# Side-chain changes in a minibinder for a Corynebacterium glutamicum protein

The target is a predicted transcriptional regulator from Corynebacterium glutamicum, or possibly one domain of it.

Target sequence: MSLKSFSSLAQSEKSTWSKEAKQDYEDASALITQELASRKALGQKLVKARKQRGVTQVQLAEASGVQQAEISKIERGLANPTFSTLESLASHLGLQFTFTESAA

Starting binder: SPYAEYITKEDLEQFKKEYEKAKKDYIENGDDEKLPDIIPFMSFLVYGDNAKSYIKKYKGDLIVDESLDEVLKELSDGLEEILN

This is the structural model for those sequences.
Amino acid sequence: MSLKSFSSLAQSEKSTWSKEAKQDYEDASALITQELASRKALGQKLVKARKQRGVTQVQLAEASGVQQAEISKIERGLANPTFSTLESLASHLGLQFTFTESAA
Amino acid sequence: SPYAEYITKEDLEQFKKEYEKAKKDYIENGDDEKLPDIIPFMSFLVYGDNAKSYIKKYKGDLIVDESLDEVLKELSDGLEEILN
């Protein structure tokens, strides 16, 4: 075991955990996976809208008052922007927020 | 936390090293592949049985109320406390 990955070390330690702790770990892992996917999906919708309008991140920053670096992070799914930030970006991209109920 | 009590200091340092690498990969390169495993594991080491509440599973608040960067920083700080 001269080479230790996080996965190998963590699996060894988790083998001593209660069944309940292991289940809580898996539930938390699934939650984080889903939330990261949601951030990426939101970011990609903003990228698509921005590119369809032929607007650069710098131009969007100037129009919206949101810093270009923050726009870049949001588009890559690497940020948790406020609703105010998202609304400002969306309004300059011809987008509006809607909510739809889940089919199931 | 009880989850850290029987781990050797050498293994805790290795967990810290791997955690910091995963955090760097995410922040610098957008590589989030390891975060779903590493965040809950480190939360158990730092917060024990309160890890689930820390991740705020019931509200999805991990993403809504705090940036992921802040969550990663808090876990780093907590791990430093365990090691010291």
């Amino acid at each position: 075991m001269s080479l230790k990955s996080f996965s190998s070390l963590a699996q060894s330690e988790k083998s001593t955990w209660s069944k309940e702790a292991k289940q809580d770990y898996e539930d938390a892992s699934a939650l984080i996976t889903q939330e990261l996917a949601s951030r990426k999906a939101l970011g990609q919708k903003l990228v698509k809208a921005r590119k369809q309008r032929g607007v650069t991140q710098v131009q969007l920053a100037e129009a919206s008052g949101v810093q270009q670096a923050e726009i870049s992070k949001i588009e890559r799914g690497l940020a948790n922007p406020t609703f105010s930030t998202l609304e400002s970006l969306a309004s300059h991209l011809g987008l509006q927020f809607t909510f739809t109920e889940s089919a199931a | 936390s009880p989850y850290a009590e029987y781990i050797t200091k050498e293994d805790l340092e290795q967990f810290k090293k791997e955690y910091e690498k995963a955090k760097k990969d995410y922040i610098e390169n957008g590589d989030d592949e390891k975060l779903p495993d590493i965040i809950p594991f480190m939360s158990f080491l730092v917060y024990g049985d309160n890890a689930k509440s820390y991740i705020k599973k019931y509200k999805g608040d991990l993403i809504v109320d705090e940036s992921l960067d802040e969550v990663l920083k808090e876990l780093s700080d907590g791990l430093e406390e365990i090691l010291n």

All structures and binding effects here are computed predictions, not experimental measurements.

## Design 1

Q: Binder Asp37 hydrogen-bonds to target Tyr25, and binder Phe41 nestles among target Phe6, Ala10, Glu13, Lys14 and Trp17. Would ordering D37Y and F41Q, both in helix 2, give me a better binder?

A: No, a far worse one is predicted. Tyr37 keeps only a backbone hydrogen bond, and Gln41 reaches only target Phe6 and Ala10. Losing the Phe41 ring probably matters, though either change could contribute.

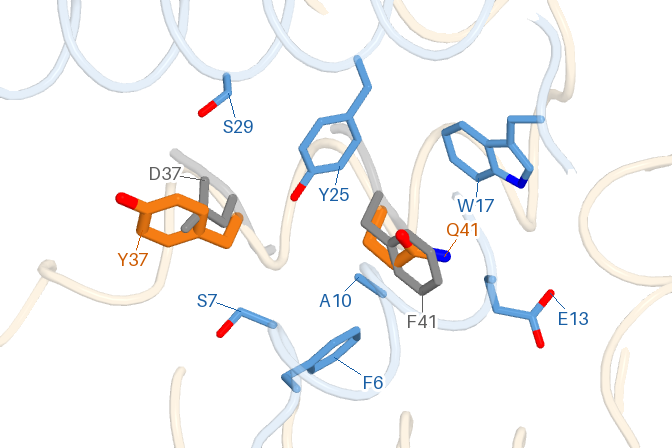
F41Q and D37Y, with old side chains gray, new ones orange, and target residues including Phe6, Trp17 and Tyr25 blue. In every panel, a dashed line is a polar contact in that particular model; the text counts only contacts that most of the models share.

## Design 2

Q: Binder Gln14 contacts target Lys4 and Leu9, Met42 touches target Phe6, and loop residue Ile63 meets target Glu35, Arg39 and Asn80. Is the Q14E, M42G, I63L variant worse at binding than the start?

A: Yes, it is predicted to be much worse. No reliable bound arrangement emerges, so contacts cannot explain why. Glycine may destabilize helix 2.

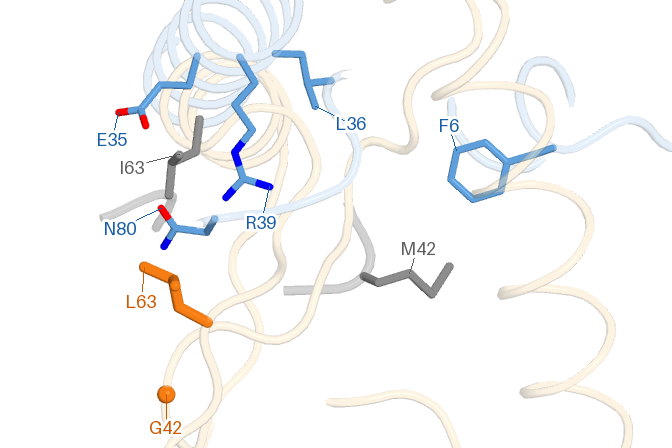
I63L and M42G laid onto the earlier pose, near target Phe6, Glu35 and Arg39.

## Design 3

Q: Binder Gln14 contacts target Lys4 and Leu9, Phe41 spans target Phe6 to Trp17, and Phe44 covers target Trp17, Ala21 and Tyr25. Do Q14R, F41W and F44V strengthen the binder's hold?

A: No, predicted binding gets weaker. The binder shifts: Arg14 rests against target Lys4, Trp41 misses target Lys14, and Val44 retains only target Trp17. Valine may be too small for this aromatic patch.

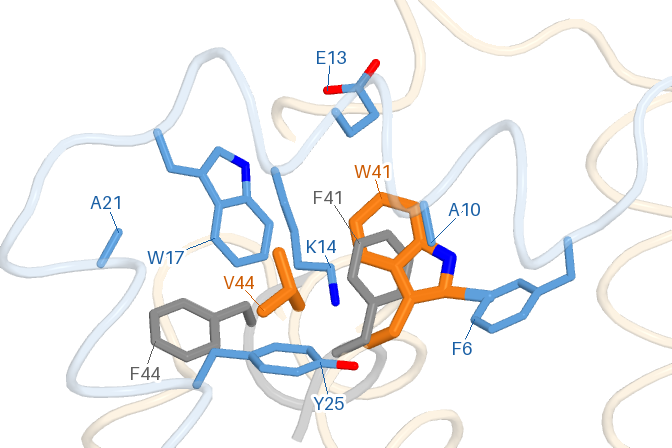
F41W and F44V beside target Phe6, Trp17 and Tyr25.

## Design 4

Q: Binder Phe41 lies between target Phe6 and Trp17, while Leu68 in helix 4 touches target Leu36. True or false: the F41Y, L68R variant binds less tightly than the start.

A: False; computed binding is roughly equal, and the start is retained. Tyr41 keeps the same partners, while Arg68 has no lasting contact. Tyrosine's similar ring probably preserves the fit.

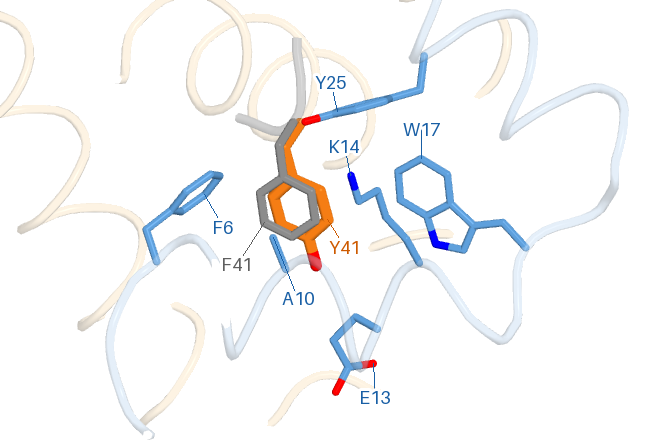
F41Y among target Phe6, Lys14 and Trp17.

## Design 5

Q: Binder Glu18 in helix 1 touches target Phe6, and Pro40 in helix 2 meets target Tyr25, Ala28, Ser29 and Ile32. Would E18D and P40V help or hurt the interaction?

A: Help, the prediction says, and both carry forward. Asp18 stays on target Phe6, Val40 keeps target Tyr25 and Ala28, and binder Lys56 and Gly60 gain contacts with target Leu31 and Arg39, respectively. Replacing proline may let helix 2 settle better, but neither change is tested alone.

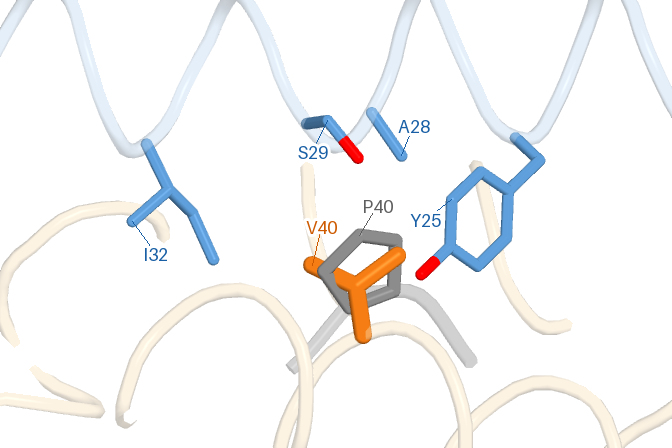
P40V facing target Tyr25, Ala28, Ser29 and Ile32.

## Design 6

Q: Binder Tyr3 rests on target Trp17 and Ala21, Phe15 covers target Phe6 and Leu9, and Gly30's backbone hydrogen-bonds to target Lys40. Would ordering Y3M, F15V and G30R give me a better binder than I have now?

A: No, a worse one is expected. Met3 contacts target Trp17 but not Ala21, Val15 only grazes its partners, and Arg30 lies against target Arg76. Removing two aromatic rings plausibly thins the packing.

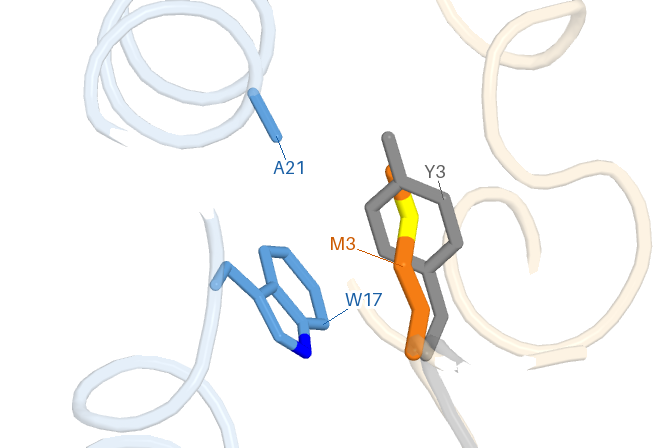
Y3M beside target Trp17 and Ala21.

## Design 7

Q: Binder loop residue Asp32 forms a salt bridge with target Lys40, and Ile38 in helix 2 touches target Phe6. Is the D32E, I38L variant worse at binding than the best design so far?

A: Yes, far worse in the prediction. Both interactions survive, and Glu32 adds target Leu36. Binder Lys52, Lys56 and Ile63 lose contacts farther away, but the local contacts do not explain so large a drop.

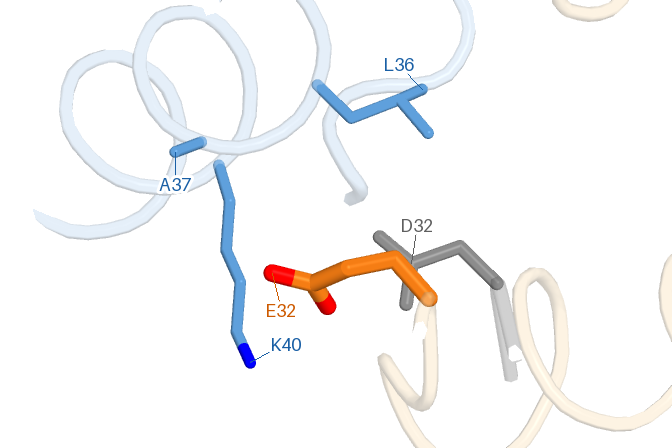
D32E near target Leu36 and Lys40.

## Design 8

Q: In binder helix 1, Asp11 touches target Leu9 and Asp18 touches target Phe6. Do D11E and D18L strengthen the binder's hold?

A: No, modelled binding weakens. Leu18 contacts target Lys4 and Phe6, while Glu11 approaches target Glu13. Repulsion between the glutamates, or losing the acid at position 18, may outweigh the added packing.

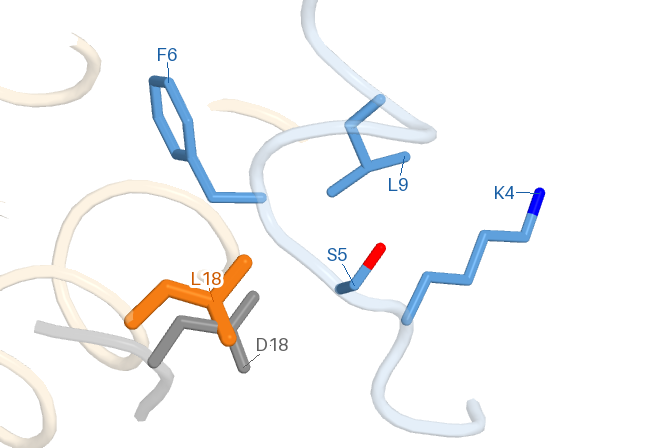
D18L beside target Lys4 and Phe6.

## Design 9

Q: Binder Glu5, in the opening loop, has no consistent partner, and Ile55 in helix 3 sits on target Ala28 and Ile32. True or false: the E5K, I55W variant binds less tightly than the best design so far.

A: True, it is predicted to bind less tightly. Lys5's backbone hydrogen-bonds to target Glu13 and Trp55 keeps both partners, but the binder shifts and its Lys52 loses a salt bridge to target Asp27. Tryptophan's bulk may displace helix 3.

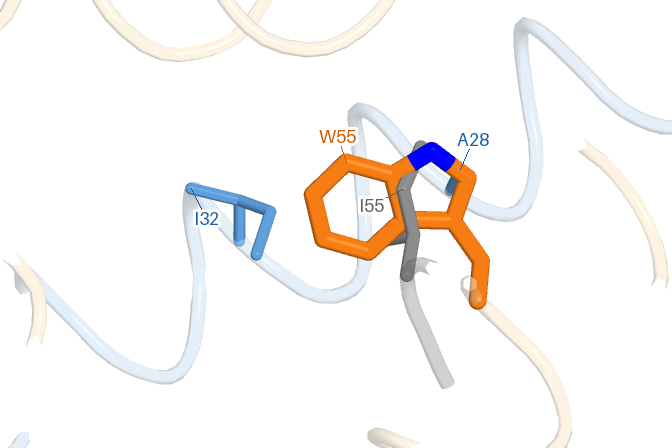
I55W against target Ala28 and Ile32.

## Design 10

Q: Binder Tyr6 brushes target Glu13 and Thr16, while Phe44 presses against target Trp17, Asp24 and Tyr25. Would Y6A and F44L help or hurt?

A: Hurt, and badly, by the prediction. Ala6 only skims target Glu13. Leu44 loses target Asp24, which now has the like-charged binder Asp49 nearby. Leucine probably covers this surface less well than a flat ring, although Y6A may share the blame.

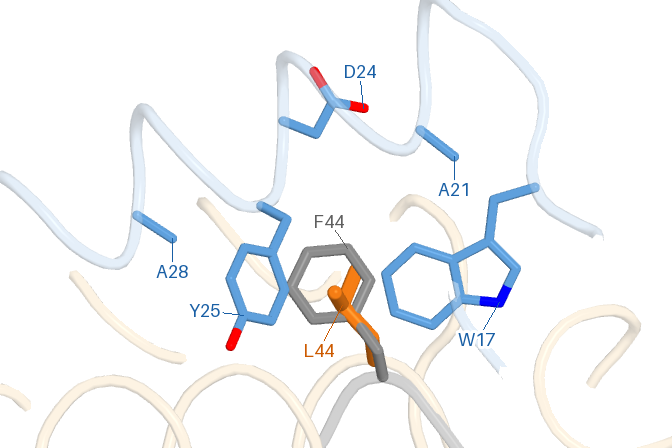
F44L near target Trp17, Asp24 and Tyr25.

## Design 11

Q: Binder Asp18 touches target Phe6, and Phe41 sits in a pocket that includes target Phe6, Trp17 and Tyr25. Would ordering D18P and F41Q give me a better binder?

A: No, a much worse one is predicted. The binder cannot be placed with confidence, leaving no contacts to interpret. Proline may disrupt helix 1, and polar glutamine seems ill suited to the aromatic pocket.

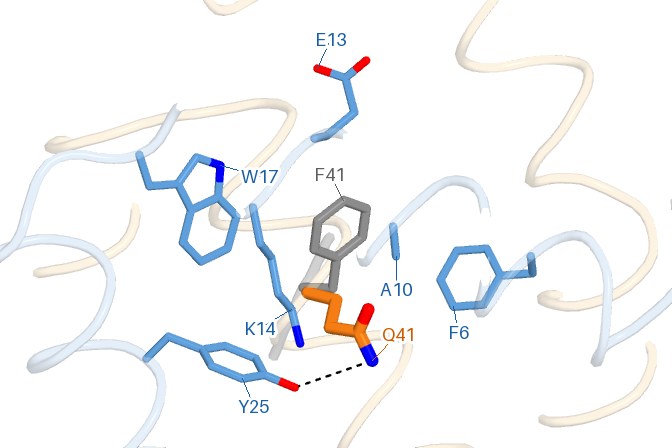
F41Q with target Phe6, Trp17 and Tyr25.

## Design 12

Q: Binder Asp11 touches target Leu9, Tyr26 contacts target Leu78 and hydrogen-bonds to the neighboring Gly77 backbone, and Phe41 fills the aromatic pocket. Is the D11Q, Y26W, F41I variant worse at binding than the best design so far?

A: Yes, computed binding is far worse. Gln11 scarcely reaches target Leu9, Trp26 trades the hydrogen bond for target Leu36, and Ile41 loses target Glu13, Lys14 and Trp17. Isoleucine likely leaves part of the pocket empty.

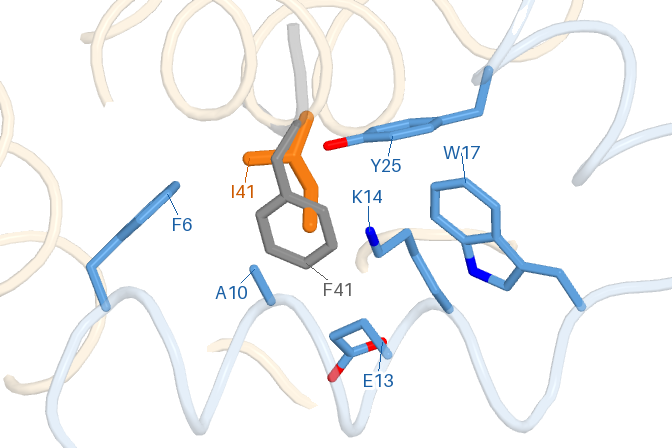
F41I among target Phe6, Glu13, Trp17 and Tyr25.

## Design 13

Q: Binder Phe15 touches target Phe6 and Leu9, Asp18 touches target Phe6, and Ile63 meets target Ile32, Leu36 and Arg39. Do F15I, D18E and I63F strengthen the binder's hold?

A: Yes, they strengthen predicted binding, and all three carry forward. Ile15 keeps target Leu9, while the restored Glu18 contacts target Ser5 and Phe6, hydrogen-bonding to the latter's backbone. Phe63 keeps the same partners, and binder Lys59 gains a salt bridge to target Glu35. Glutamate's longer reach and fuller hydrophobic packing at position 63 may both contribute.

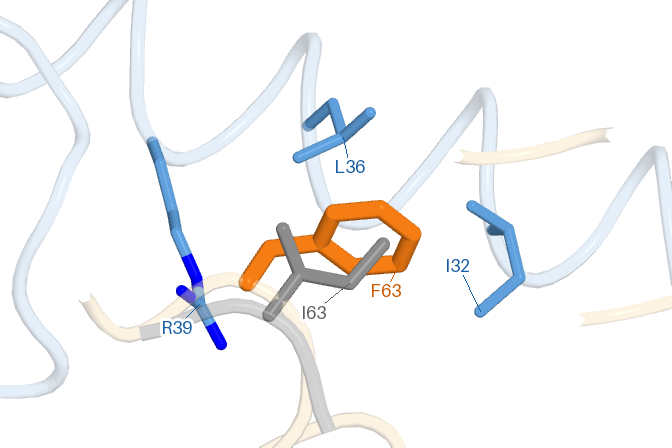
I63F against target Ile32, Leu36 and Arg39.

## Design 14

Q: Binder Asp61 grazes target Arg39, Leu62 grazes target Ile32, and Glu66 in helix 4 pairs with target Lys73 near target Glu70. True or false: the D61E, L62P, E66N variant binds less tightly than the best design so far.

A: True, modelled binding is looser. Glu61 brushes target Asn80, while Pro62 and Asn66 make no stable contact. The lost salt bridge or a loop constrained by proline could be responsible.

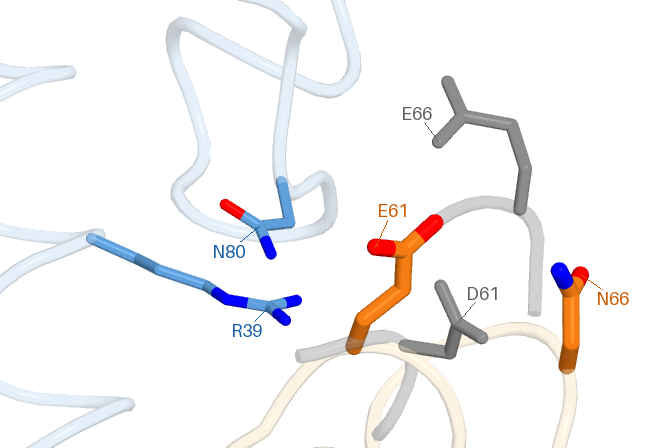
E66N and D61E near target Arg39 and Asn80, with the old binder laid onto the new pose.

## Design 15

Q: Binder Tyr3 contacts target Trp17 and Ala21, and Lys59 in helix 3 pairs with target Glu35 while its backbone hydrogen-bonds to target Arg39. Would Y3F and K59F help or hurt?

A: Hurt, by a large predicted margin. Phe3 keeps its packing but loses a backbone hydrogen bond to target Trp17. Phe59 lies against target Ile32 and Glu35 without either polar link, suggesting that this spot prefers a positive charge.

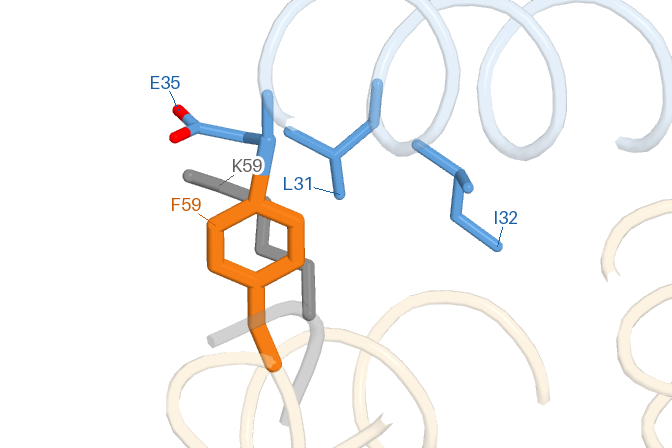
K59F beside target Leu31, Ile32 and Glu35.

## Design 16

Q: Binder Glu18 contacts target Ser5 and hydrogen-bonds to target Phe6's backbone, while Phe41 occupies the aromatic pocket. Would ordering E18R and F41Y give me a better binder?

A: No, a far worse one is expected. Arg18 still touches target Phe6 but loses the hydrogen bond, and Tyr41 loses target Lys14. Since design 4 tolerates F41Y, suspicion falls on arginine, whose side chain cannot accept that bond, though the surrounding sequence differs.

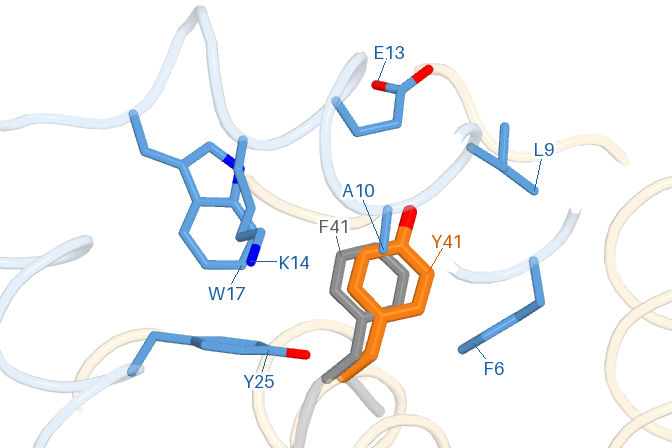
F41Y near target Phe6, Lys14, Trp17 and Tyr25.

## Design 17

Q: Binder Lys17 in helix 1 has no regular partner, and Phe44 covers target Trp17, Asp24, Tyr25 and Ala28. Is the K17L, F44L variant worse at binding than the best design so far?

A: Yes, it is computed to be much worse. Leu17 just reaches target Leu3, and Leu44 loses target Asp24 and Ala28. The echo of design 10 suggests that the ring matters.

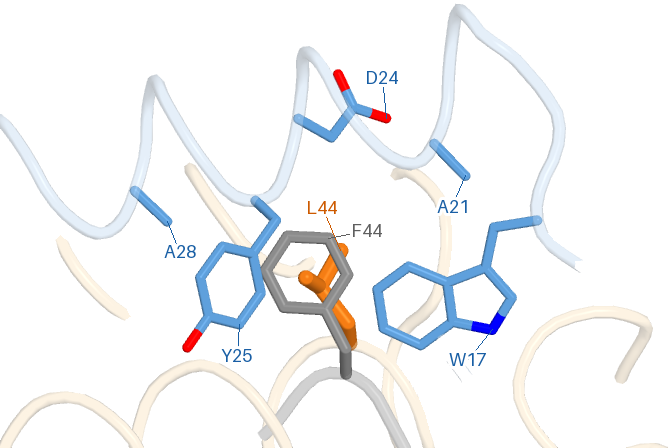
F44L facing target Trp17, Asp24, Tyr25 and Ala28.

## Design 18

Q: Binder Tyr26 rests on target Leu36 and Leu78, Lys56 touches target Leu31, and Asp65 shares a backbone hydrogen bond with target Leu78. Do Y26A, K56E and D65E strengthen the binder's hold?

A: No, predicted binding stays roughly where it was, and none carries forward. Ala26 loses most of the packing, while Glu56 keeps target Leu31. Glu65 adds contact with target Lys73 and a salt bridge to target Arg76, so gains and losses may cancel.

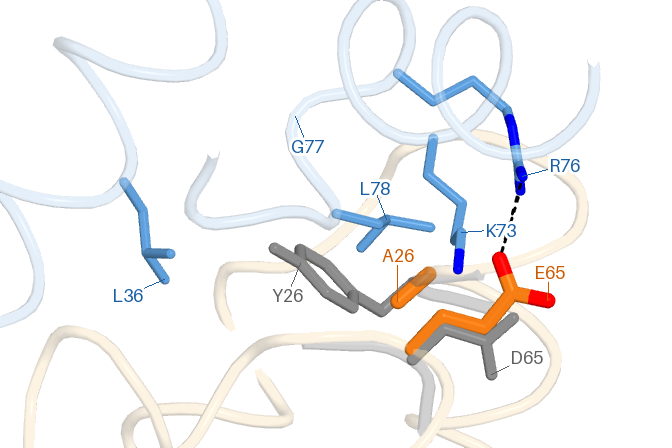
D65E and Y26A near target Leu36, Lys73, Arg76 and Leu78.

## Design 19

Q: Binder Phe44 covers target Trp17, Asp24, Tyr25 and Ala28, and Phe63 meets target Ile32, Leu36 and Arg39. True or false: the F44H, F63W variant binds less tightly than the best design so far.

A: True, far less tightly in the prediction. His44 keeps only target Trp17 and Tyr25. Trp63 leaves the hydrophobic pair to lie on target Glu35 and Arg39, hydrogen-bonding to the glutamate, and binder Lys59 loses its salt bridge. Ring size and polarity appear to matter at one or both sites.

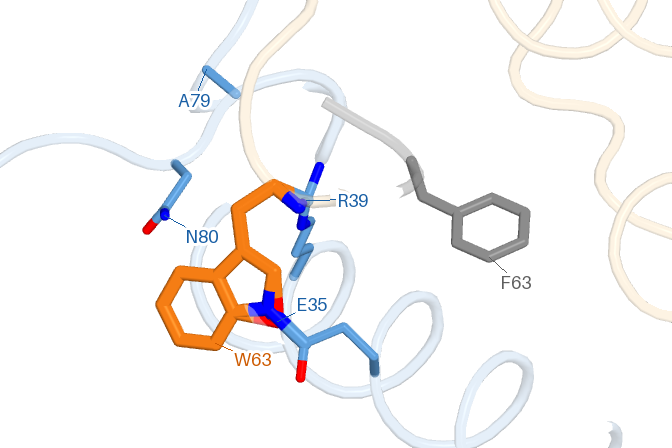
F63W near target Glu35, Arg39 and Asn80, with the old binder laid onto the new pose.

## What the target wants

The best design overall is design 13, predicted to bind far better than the start. It carries F15I, P40V and I63F, with position 18 back at glutamate.

Final binder: SPYAEYITKEDLEQIKKEYEKAKKDYIENGDDEKLPDIIVFMSFLVYGDNAKSYIKKYKGDLFVDESLDEVLKELSDGLEEILN

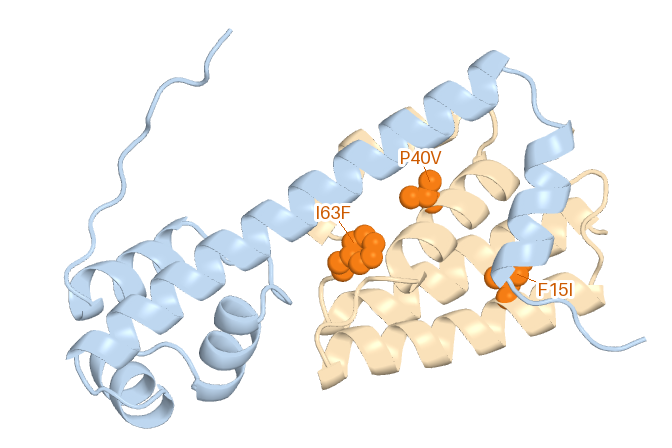
The final complex, with the target pale blue, the binder pale orange and side chains that differ from the start as orange spheres.

Because every design combines changes, preferences at single positions are inferences. The predictions favor phenylalanine at binder positions 41 and 44, together covering target Phe6, Trp17 and Tyr25, although tyrosine at 41 can be tolerated. Around this core they favor hydrophobic side chains of fitting size: binder Ile15 on target Leu9, Val40 on target Tyr25, Ile55 on target Ala28 and Ile32, and Phe63 on target Ile32 and Leu36.

At the edges, they favor an acid at binder position 18, with glutamate reaching the backbone of target Phe6, and salt bridges from binder Lys52 to target Asp24 and Asp27, Lys59 to target Glu35, and Glu66 to target Lys73.

They disfavor designs with smaller side chains at binder positions 41 or 44, tryptophan at 55 or 63, new glycine or proline within the helices, or lost charge pairs at 59 and 66.